Q: The target is a ketoreductase (KR) domain-containing protein.

Target sequence: MGFSPFPQDKQEWVPRTRQDGKTAIVTGSSKGIGLSTAQTLAALGAHVVLVGIDPDWVFEEAIEKIVNVTGCLPSKLEHMHMDLGSQASIRKFADAWARRSDTSIHILVNNAGIPGMPGLSEDGWEMCWGINYIGTTLLTRSLLRFMTPFNRKDGDDSSVEFNSTTAESFEPARIVFVSSSAHLYTLGLSLDEKYLSTPGSGFFSFRYGQSKLAVLIFARELANRLESAFDSPMRKVRLEKEPIKSGPLAGPIHVYTVHPGSTSSAFWSGFPSFVQKLLSRFCQTTDQGAMTSVYCATEPSISDETGLYYADCQVASFSSYAQDRELSKVLWKSTCEWTACSESIV

Starting minibinder: SLDDEADKFLDEILDPNSDFMKKNKGKDLFVVLLMILKSFAKEGIKVKRETLERMVDIMLKLYKQQYGDDNIEELSEKLNGVVDKIAR

Modelled complex:
């Protein structure tokens, strides 16, 4: 098969860059888009930790599927329990991670989420807010100290060192947030705690869209703060005293937000045809939906990008609410208070 | 026509015994109507003002039932702002 001398468009993008030696965490990865994301990273040679709330046997089946499809060594796959609806569960997960012999995380894919659920989370939040936003942000903050630049020189030959990007021994760590085009179908955010603690409705709720908008806003603010930390004079002083192995001062950590597309048409099947036609972009297969997450996690040409939003394996536009600097700062401060995290990431 | 299709859809939502409502029990119809409304605006689709006003009235009722009365006046203002962009 000959290559065209011209660039291929987004539907021609395929995962190709090996991830050997990297550790990746994928949340919500027992099924659906998360499973396909984990499978593709494993096929590229990454060590993949599947994380979620399902029973062990569900994750064991998921791992068997990955091994059967990819032929990867079973030792490249493991699973760990974590409930994003419980701040205690997230802290327990982070503590367990800290006790590993190798705590490095090179790729974090925040894929887990719910479209809607009645009731309140263990910590008293509306379920979409509690799981999709509070839990995801606390997990990310709790794991940030383990985010590690990757040294590709292990096993490299001299031709890799010729290119300044590949000759440099370190690749940025990557954090991928899965948002949704549902973030466009909001009327902004309410940060009123009474509202955020009032139970929502069921499947595909208005709260879902608001939670996914908040994820995008948080991801963009985190990207800005990570760049500031990496560029700071404090980092230079710290490095003169001792090496920094992981976290915001060790190397660049880049943040990507993804719209993976809808994976189910069953929600819309009972609606009038004009509605289905108008909203048809919410219908995509699981494998097609995972491709943009893998693109953000692995594609070399975007390695220097951070704080952007992606759909269909390319940069995409997003809501003007996510461009509001005052909202971003207020959300960051409130989130730190709600999760008992420092406003400083260092 | 699109106006007629939208009005028929709103009739089905208002009838708790319609086949549509029976089939779609448990779905957040406020969100669905919001998605439709904003998609009209995004695609430059013009709709009869009376149909849009009817849609907003239904949306406000659904919001009250699901989320309570807080912020209803603010919500109404935001929704009518979107209507003004779409109404023929």
């Amino acid at each position: 098969m000959g290559f065209s001398p011209f660039p291929q468009d987004k539907q021609e993008w395929v995962p190709r860059t090996r991830q050997d030696g990297k550790t990746a965490i994928v949340t919500g990865s027992s099924k659906g888009i998360g499973l396909s994301t984990a499978q593709t990273l494993a096929a590229l040679g990454a060590h993949v930790v599947l994380v979620g709330i399902d029973p062990d046997w569900v994750f064991e089946e998921a791992i068997e599927k990955i091994v059967n499809v990819t032929g990867c060594l079973p030792s490249k796959l493991e699973h760990m329990h974590m409930d994003l609806g419980s701040q205690a569960s997230i802290r327990k997960f982070a503590d367990a991670w800290a006790r590993r012999s190798d705590t490095s995380i090179h790729i974090l894919v925040n894929n887990a989420g719910i479209p809607g659920m009645p009731g309140l989370s263990e910590d008293g939040w509306e379920m979409c807010w509690g799981i999709n936003y509070i839990g995801t942000t606390l997990l990310t903050r709790s794991l940030l100290r383990f985010m590690t630049p990757f040294n590709r020189k292990d096993g490299d030959d001299s031709s890799v060192e010729f290119n300044s990007t590949t000759a440099e021994s370190f690749e940025p760590a990557r954090i991928v947030f899965v948002s949704s085009s549902a973030h466009l179908y909001t009327l902004g955010l309410s940060l009123d705690e009474k509202y955020l603690s009032t139970p929502g409705s069921g499947f595909f709720s208005f709260r879902y869209g608001q939670s996914k908008l908040a994820v995008l806003i948080f991801a963009r603010e985190l990207a800005n703060r990570l760049e500031s930390a990496f560029d700071s004079p404090m980092r230079k002083v710290r490095l003169e005293k001792e090496p920094i192995k992981s976290g915001p001062l060790a190397g660049p950590i880049h943040v990507y937000t993804v719209h993976p597309g809808s994976t189910s048409s069953a929600f819309w099947s009972g609606f009038p045809s004009f509605v289905q036609k108008l909203l048809s972009r919410f219908c995509q297969t699981t494998d097609q939906g995972a491709m943009t997450s893998v693109y953000c996690a692995t594609e070399p040409s975007i390695s220097d990008e951070t704080g952007l939003y992606y759909a269909d394996c390319q940069v995409a536009s997003f809501s003007s609410y996510a461009q509001d600097r005052e909202l971003s700062k207020v959300l960051w401060k409130s989130t730190c208070e709600w999760t008992a995290c420092s406003e400083s990431i260092v | 026509s699109l106006d007629d299709e939208a009005d028929k859809f709103l009739d089905e939502i208002l009838d708790p015994n319609s086949d549509f409502m029976k089939k779609n029990k448990g779905k957040d119809l406020f969100v669905v109507l919001l998605m439709i409304l904003k998609s009209f605006a995004k695609e430059g689709i013009k709709v009869k003002r009376e149909t849009l006003e009817r849609m907003v009235d239904i949306m406000l009722k659904l919001y009250k039932q699901q989320y309570g009365d807080d912020n209803i006046e603010e919500l109404s203002e935001k929704l009518n702002g979107v209507v003004d962009k779409i109404a023929r």

A: The structures and binding effects here are all computed estimates that still need experimental confirmation.

Q: Does giving the binder L29M and V31D help or hurt?

A: It hurts predicted binding, so the parent sequence stays. In helix 3, M29 only grazes target F271, which L29 rests against. D31 keeps valine's contacts with target S205 and F206 and hydrogen-bonds to their backbone, but binder D28 loses its hydrogen bond to target S201.

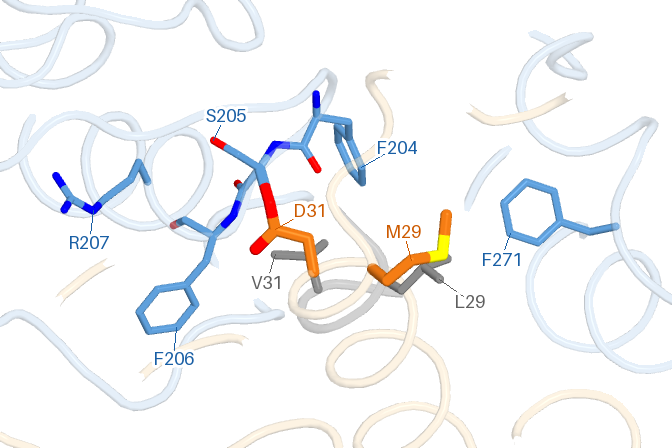
V31D and L29M with target S205, F206 and F271; old side chains are gray, new ones orange and target residues blue. These views use one predicted model apiece and draw its polar contacts as dashes; some don't hold up in repeat predictions, and the text doesn't count them.

Q: Is binding preserved in the V31D, N71I mutant?

A: No, it is predicted to fall sharply. D31 hydrogen-bonds to the target's F206 backbone, while binder K27 loses its hold on target F267. Binder loop position 71 has no stable contact before or after.

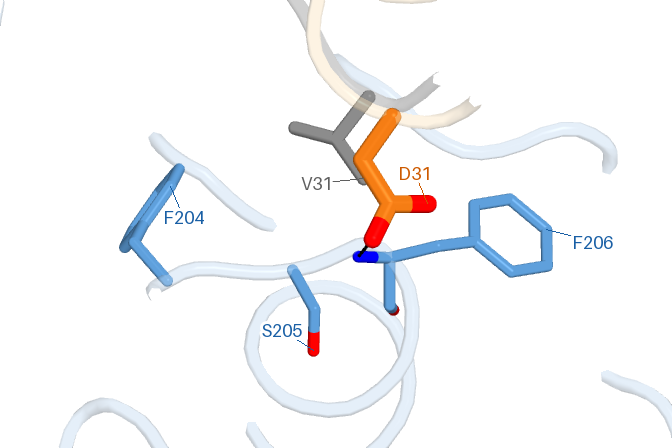
V31D beside target F204, S205 and F206.

Q: Should I prioritize V31D with K61I and D70I?

A: No, modelled binding falls. D31 bonds to the target's S205 and F206 backbone, and binder K27 again releases target F267. I70 trades a salt bridge with target K194 for packing against K194 and Y195. Binder position 61 stays off the interface.

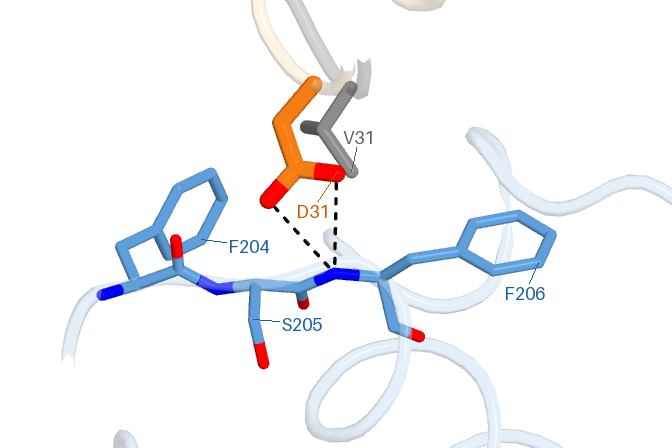
V31D with target F204, S205 and F206.

Q: How do T51I and D70I look for binding?

A: Promising: predicted binding improves, and this becomes the parent sequence. Binder loop residue 70 again swaps its salt bridge for contact with target K194 and Y195, and binder N71 gains a hydrogen bond to target S190. Isoleucine may suit the tyrosine ring and the lysine's hydrocarbon stem. Position 51 in helix 4 makes no lasting contact, though its contribution cannot be excluded.

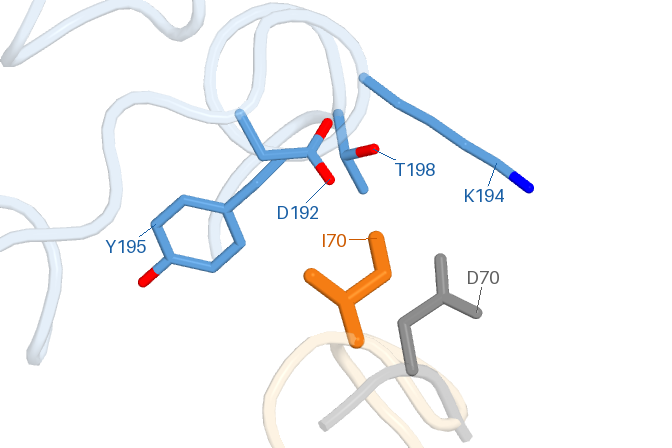
D70I near target K194, Y195 and T198.

Q: Which direction does affinity move with V31D and N71I on this parent?

A: Steeply downward, in the prediction. The parent's V31 lies against target S205 and F206, and its N71 bonds to target S190. The mutant has no reliable modelled placement, so there are no new contacts to explain the drop.

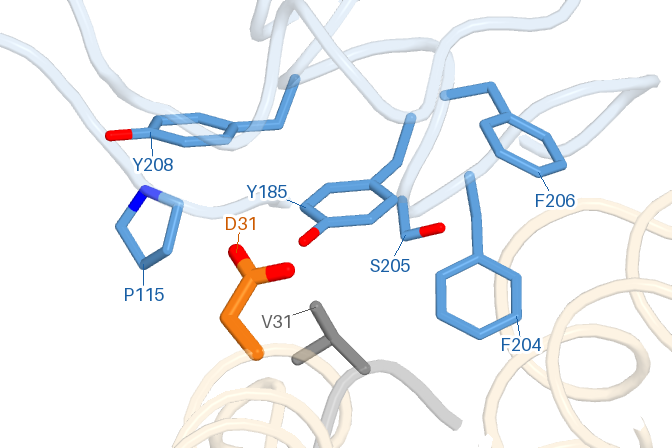
V31D with target Y185, F204, S205 and F206.

Q: So if I introduce K42L and N71I, does binding go down?

A: No, it is expected to go up, and both join the parent sequence. In helix 3, L42 reaches target Y185, whereas the lysine has no steady partner. I71 replaces the hydrogen bond to target S190 with packing against S190, D192 and Y195. Both put hydrocarbon against a tyrosine, a plausible benefit, but neither is tested alone.

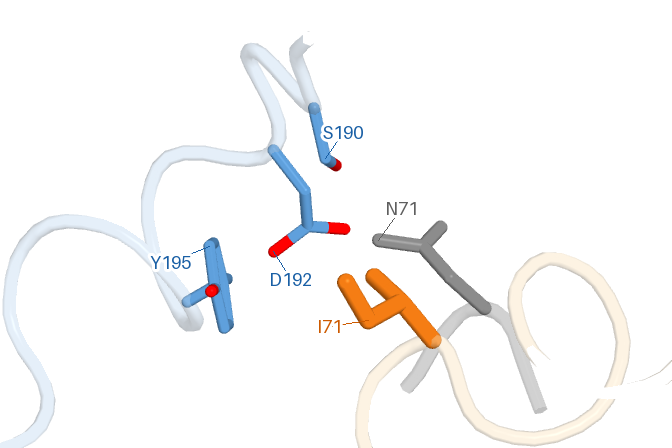
N71I beside target S190, D192 and Y195.

Q: Do E5L and I71Y help or hurt?

A: They hurt computed binding. Position 5 in helix 1 touches target F274 either way. Y71 keeps target S190 and Y195 but loses D192, and binder L42 comes away from target Y185. The larger ring may fit less well than isoleucine.

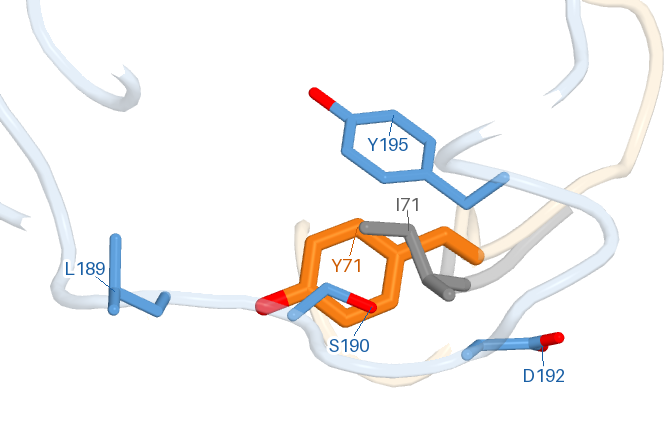
I71Y near target S190, D192 and Y195.

Q: Is binding preserved with F30Y and F40Q?

A: No, predicted binding is greatly reduced. These helix 3 positions keep their respective target partners, F206 and L278, but binder Y63 and Y67 lose F206. Both substitutions bring polar groups to hydrophobic contacts, where shedding water may be costly.

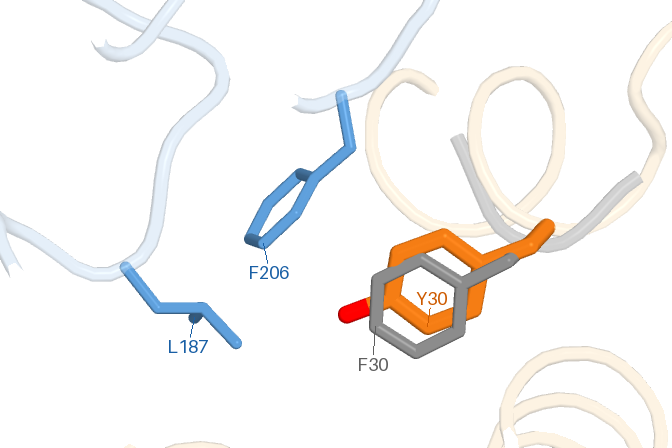
F30Y with target L187 and F206.

Q: Should I prioritize the M35Q, L42I, Y63R mutant?

A: No, expected binding falls a long way. In the parent sequence, M35 nestles among target Y185, F204, W268, L279 and F282, while binder L42 and Y63 meet target Y185 and F206, respectively. The mutant cannot be placed with confidence. Polar glutamine and charged arginine probably suit those oily surfaces poorly, but the blame cannot be divided.

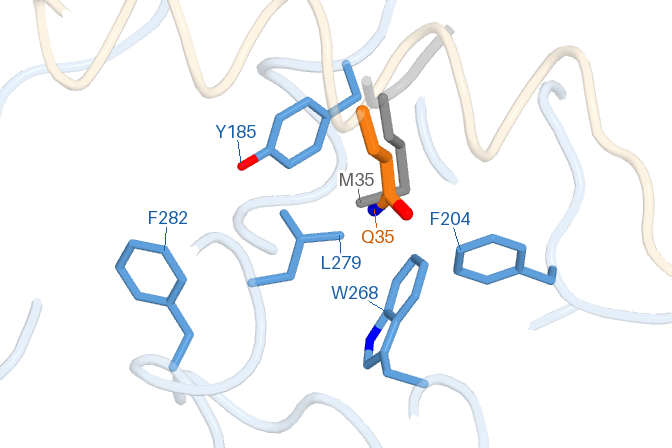
M35Q with target Y185, F204, W268, L279 and F282.

Q: How do M35F and I71N look?

A: Poor; modelled binding deteriorates. F35 occupies much the same pocket as methionine, gaining target L278 and losing F204. N71 returns to hydrogen-bonding with target S190 and gives up D192 and Y195. Either a stiffer side chain in the pocket or the lost loop packing could be responsible.

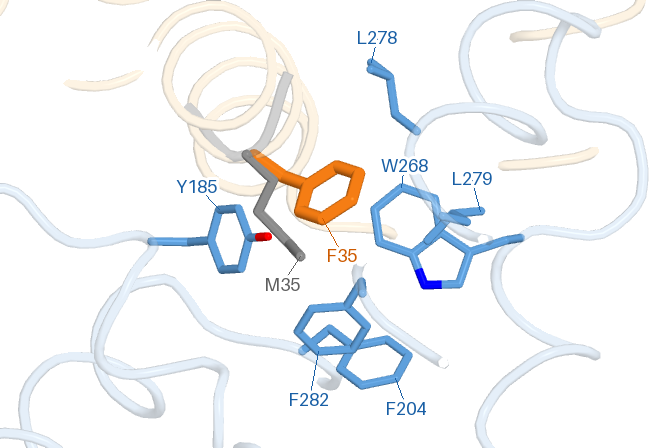
M35F among target Y185, W268, L278, L279 and F282.

Q: Which way does affinity move with L42R and Y67D?

A: Downward, by prediction. Binder residue 42 shifts from target Y185 to F282. In helix 4, Y67 lies against target T198 and F206 and hydrogen-bonds to R207, whereas D67 only forms a salt bridge with that arginine. The charge pair apparently does not repay the lost packing.

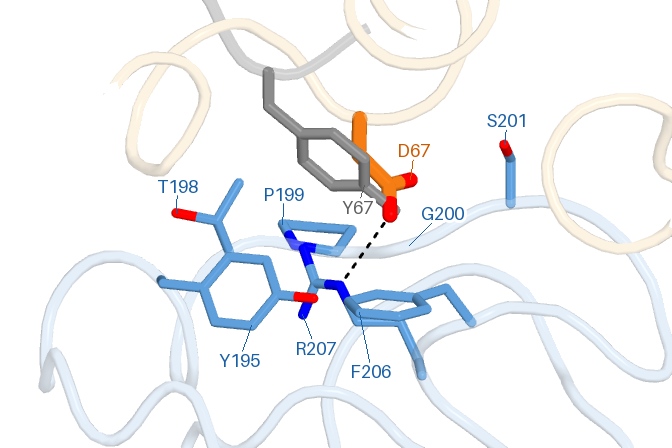
Y67D near target T198, F206 and R207.

Q: If I introduce I36L and K78Y, does binding go down?

A: Yes, computed binding drops heavily. Position 36 in helix 3 moves from target V275 to F274 and L278. In helix 5, Y78 still touches target L187 but lacks the lysine's hydrogen bond to its backbone. The altered fit and the missing bond may both matter.

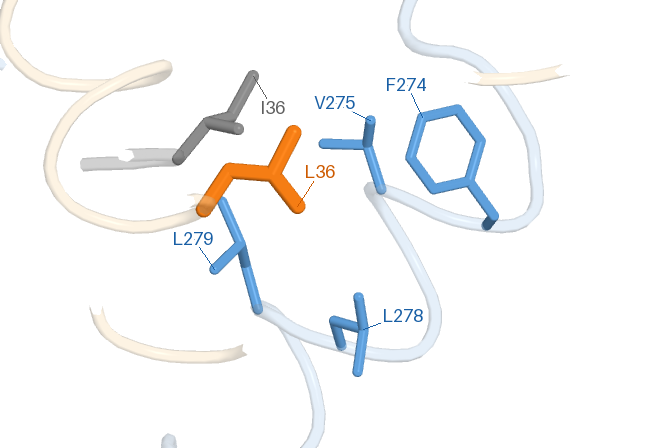
I36L beside target F274, V275 and L278.

Q: Do I36V and E74D help or hurt?

A: They are predicted to hurt. V36 keeps target V275 with one carbon fewer, and the shorter D74 in helix 5 loses a faint touch on target L189 and S190. Binder Y67 also loses target T198 and its bond to R207, so the cost may be partly indirect.

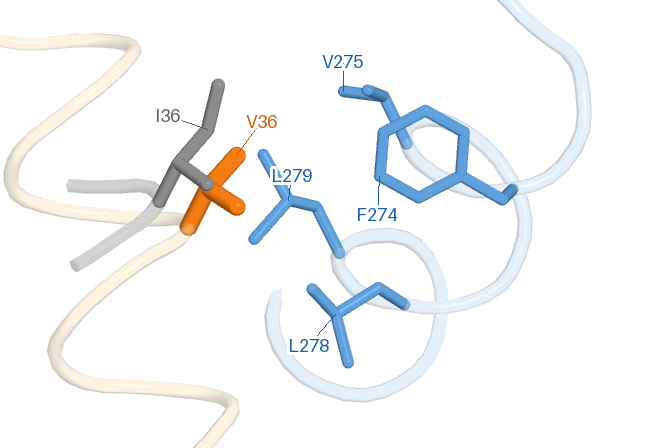
I36V beside target F274, V275 and L278.

Q: Is binding preserved with L29M, V31D and L75I?

A: Preserved and improved in the prediction, making this the parent sequence. D31 hydrogen-bonds to the backbone of target S205 and F206, which valine's side chain cannot do, and lies against F203, F204 and F206. In helix 5, I75 settles onto target L187, which leucine only brushes. Binder position 29 has no stable contact either way. L29M with V31D lowers predicted binding in the starting design, so the difference presumably comes from L75I, the substitutions kept in between, or both.

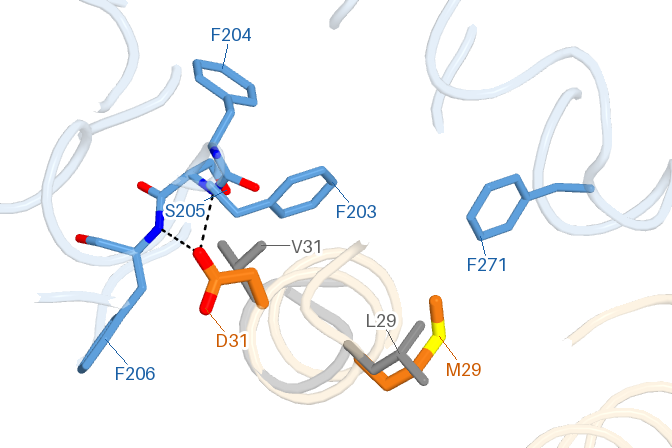
V31D and L29M with target F203, F204, S205, F206 and F271.

Q: Should I prioritize A6V with D31G and I70L?

A: No, predicted binding falls. V6 in helix 1 retains target F274, and L70 retains target K194, Y195 and T198. G31, however, loses the aspartate's hydrogen bonds and nearly all its packing, just skimming target F206. That is the likeliest cause, though it is not isolated.

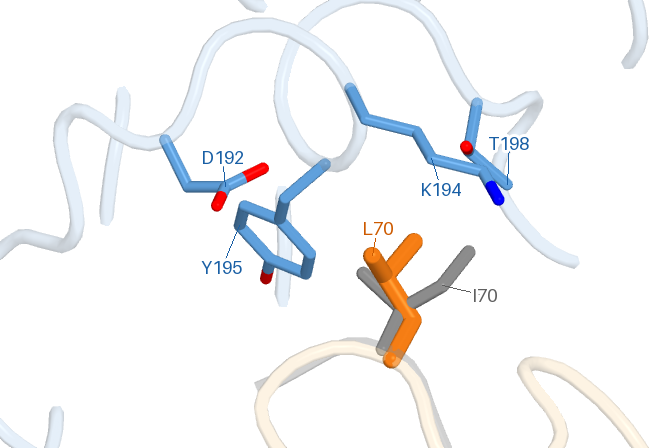
I70L near target K194, Y195 and T198.

Q: Which design comes out best overall?

A: The one carrying L29M, V31D, K42L, T51I, D70I, N71I and L75I. Its predicted binding is far better than the starting design's, and its interface is modelled with confidence.

Its sequence: SLDDEADKFLDEILDPNSDFMKKNKGKDMFDVLLMILKSFALEGIKVKREILERMVDIMLKLYKQQYGDIIIEEISEKLNGVVDKIAR

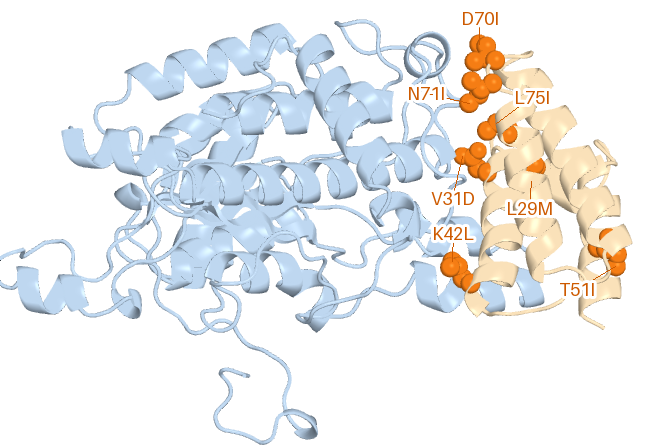
The whole final complex, with the target pale blue, the binder pale orange and side chains that differ from the start as orange spheres.

Q: What does this target want from a binder?

A: The predictions favor broad hydrophobic contact with a few well-placed hydrogen bonds, although every mutant combines substitutions, so preferences at single positions are inferences.

Binder helix 3 carries the center. It favors flexible M35 among target Y185, W268, L279 and F282, with phenylalanines at 30 and 40 against target F206 and L278. Aliphatic I36 and L42 cover target V275 and Y185. From helix 1, binder F9 adds a ring against target F271, P272, F274 and V275.

Elsewhere, the predictions favor isoleucines at binder 70 and 71 around target Y195, and at 75 against target L187. Binder Y67 supplies packing and a hydrogen bond to target R207, and binder K78 bonds to the target's L187 backbone. Aspartate at binder 31 can engage the target's S205 and F206 backbone, but it accompanies a predicted gain only alongside the other retained substitutions.

The predictions disfavor combinations that put polar or charged side chains at binder 30, 35, 40 or 42, enlarge 35 or 71 to a ring, reshape I36, strip 31 down to glycine, or give up Y67 or K78.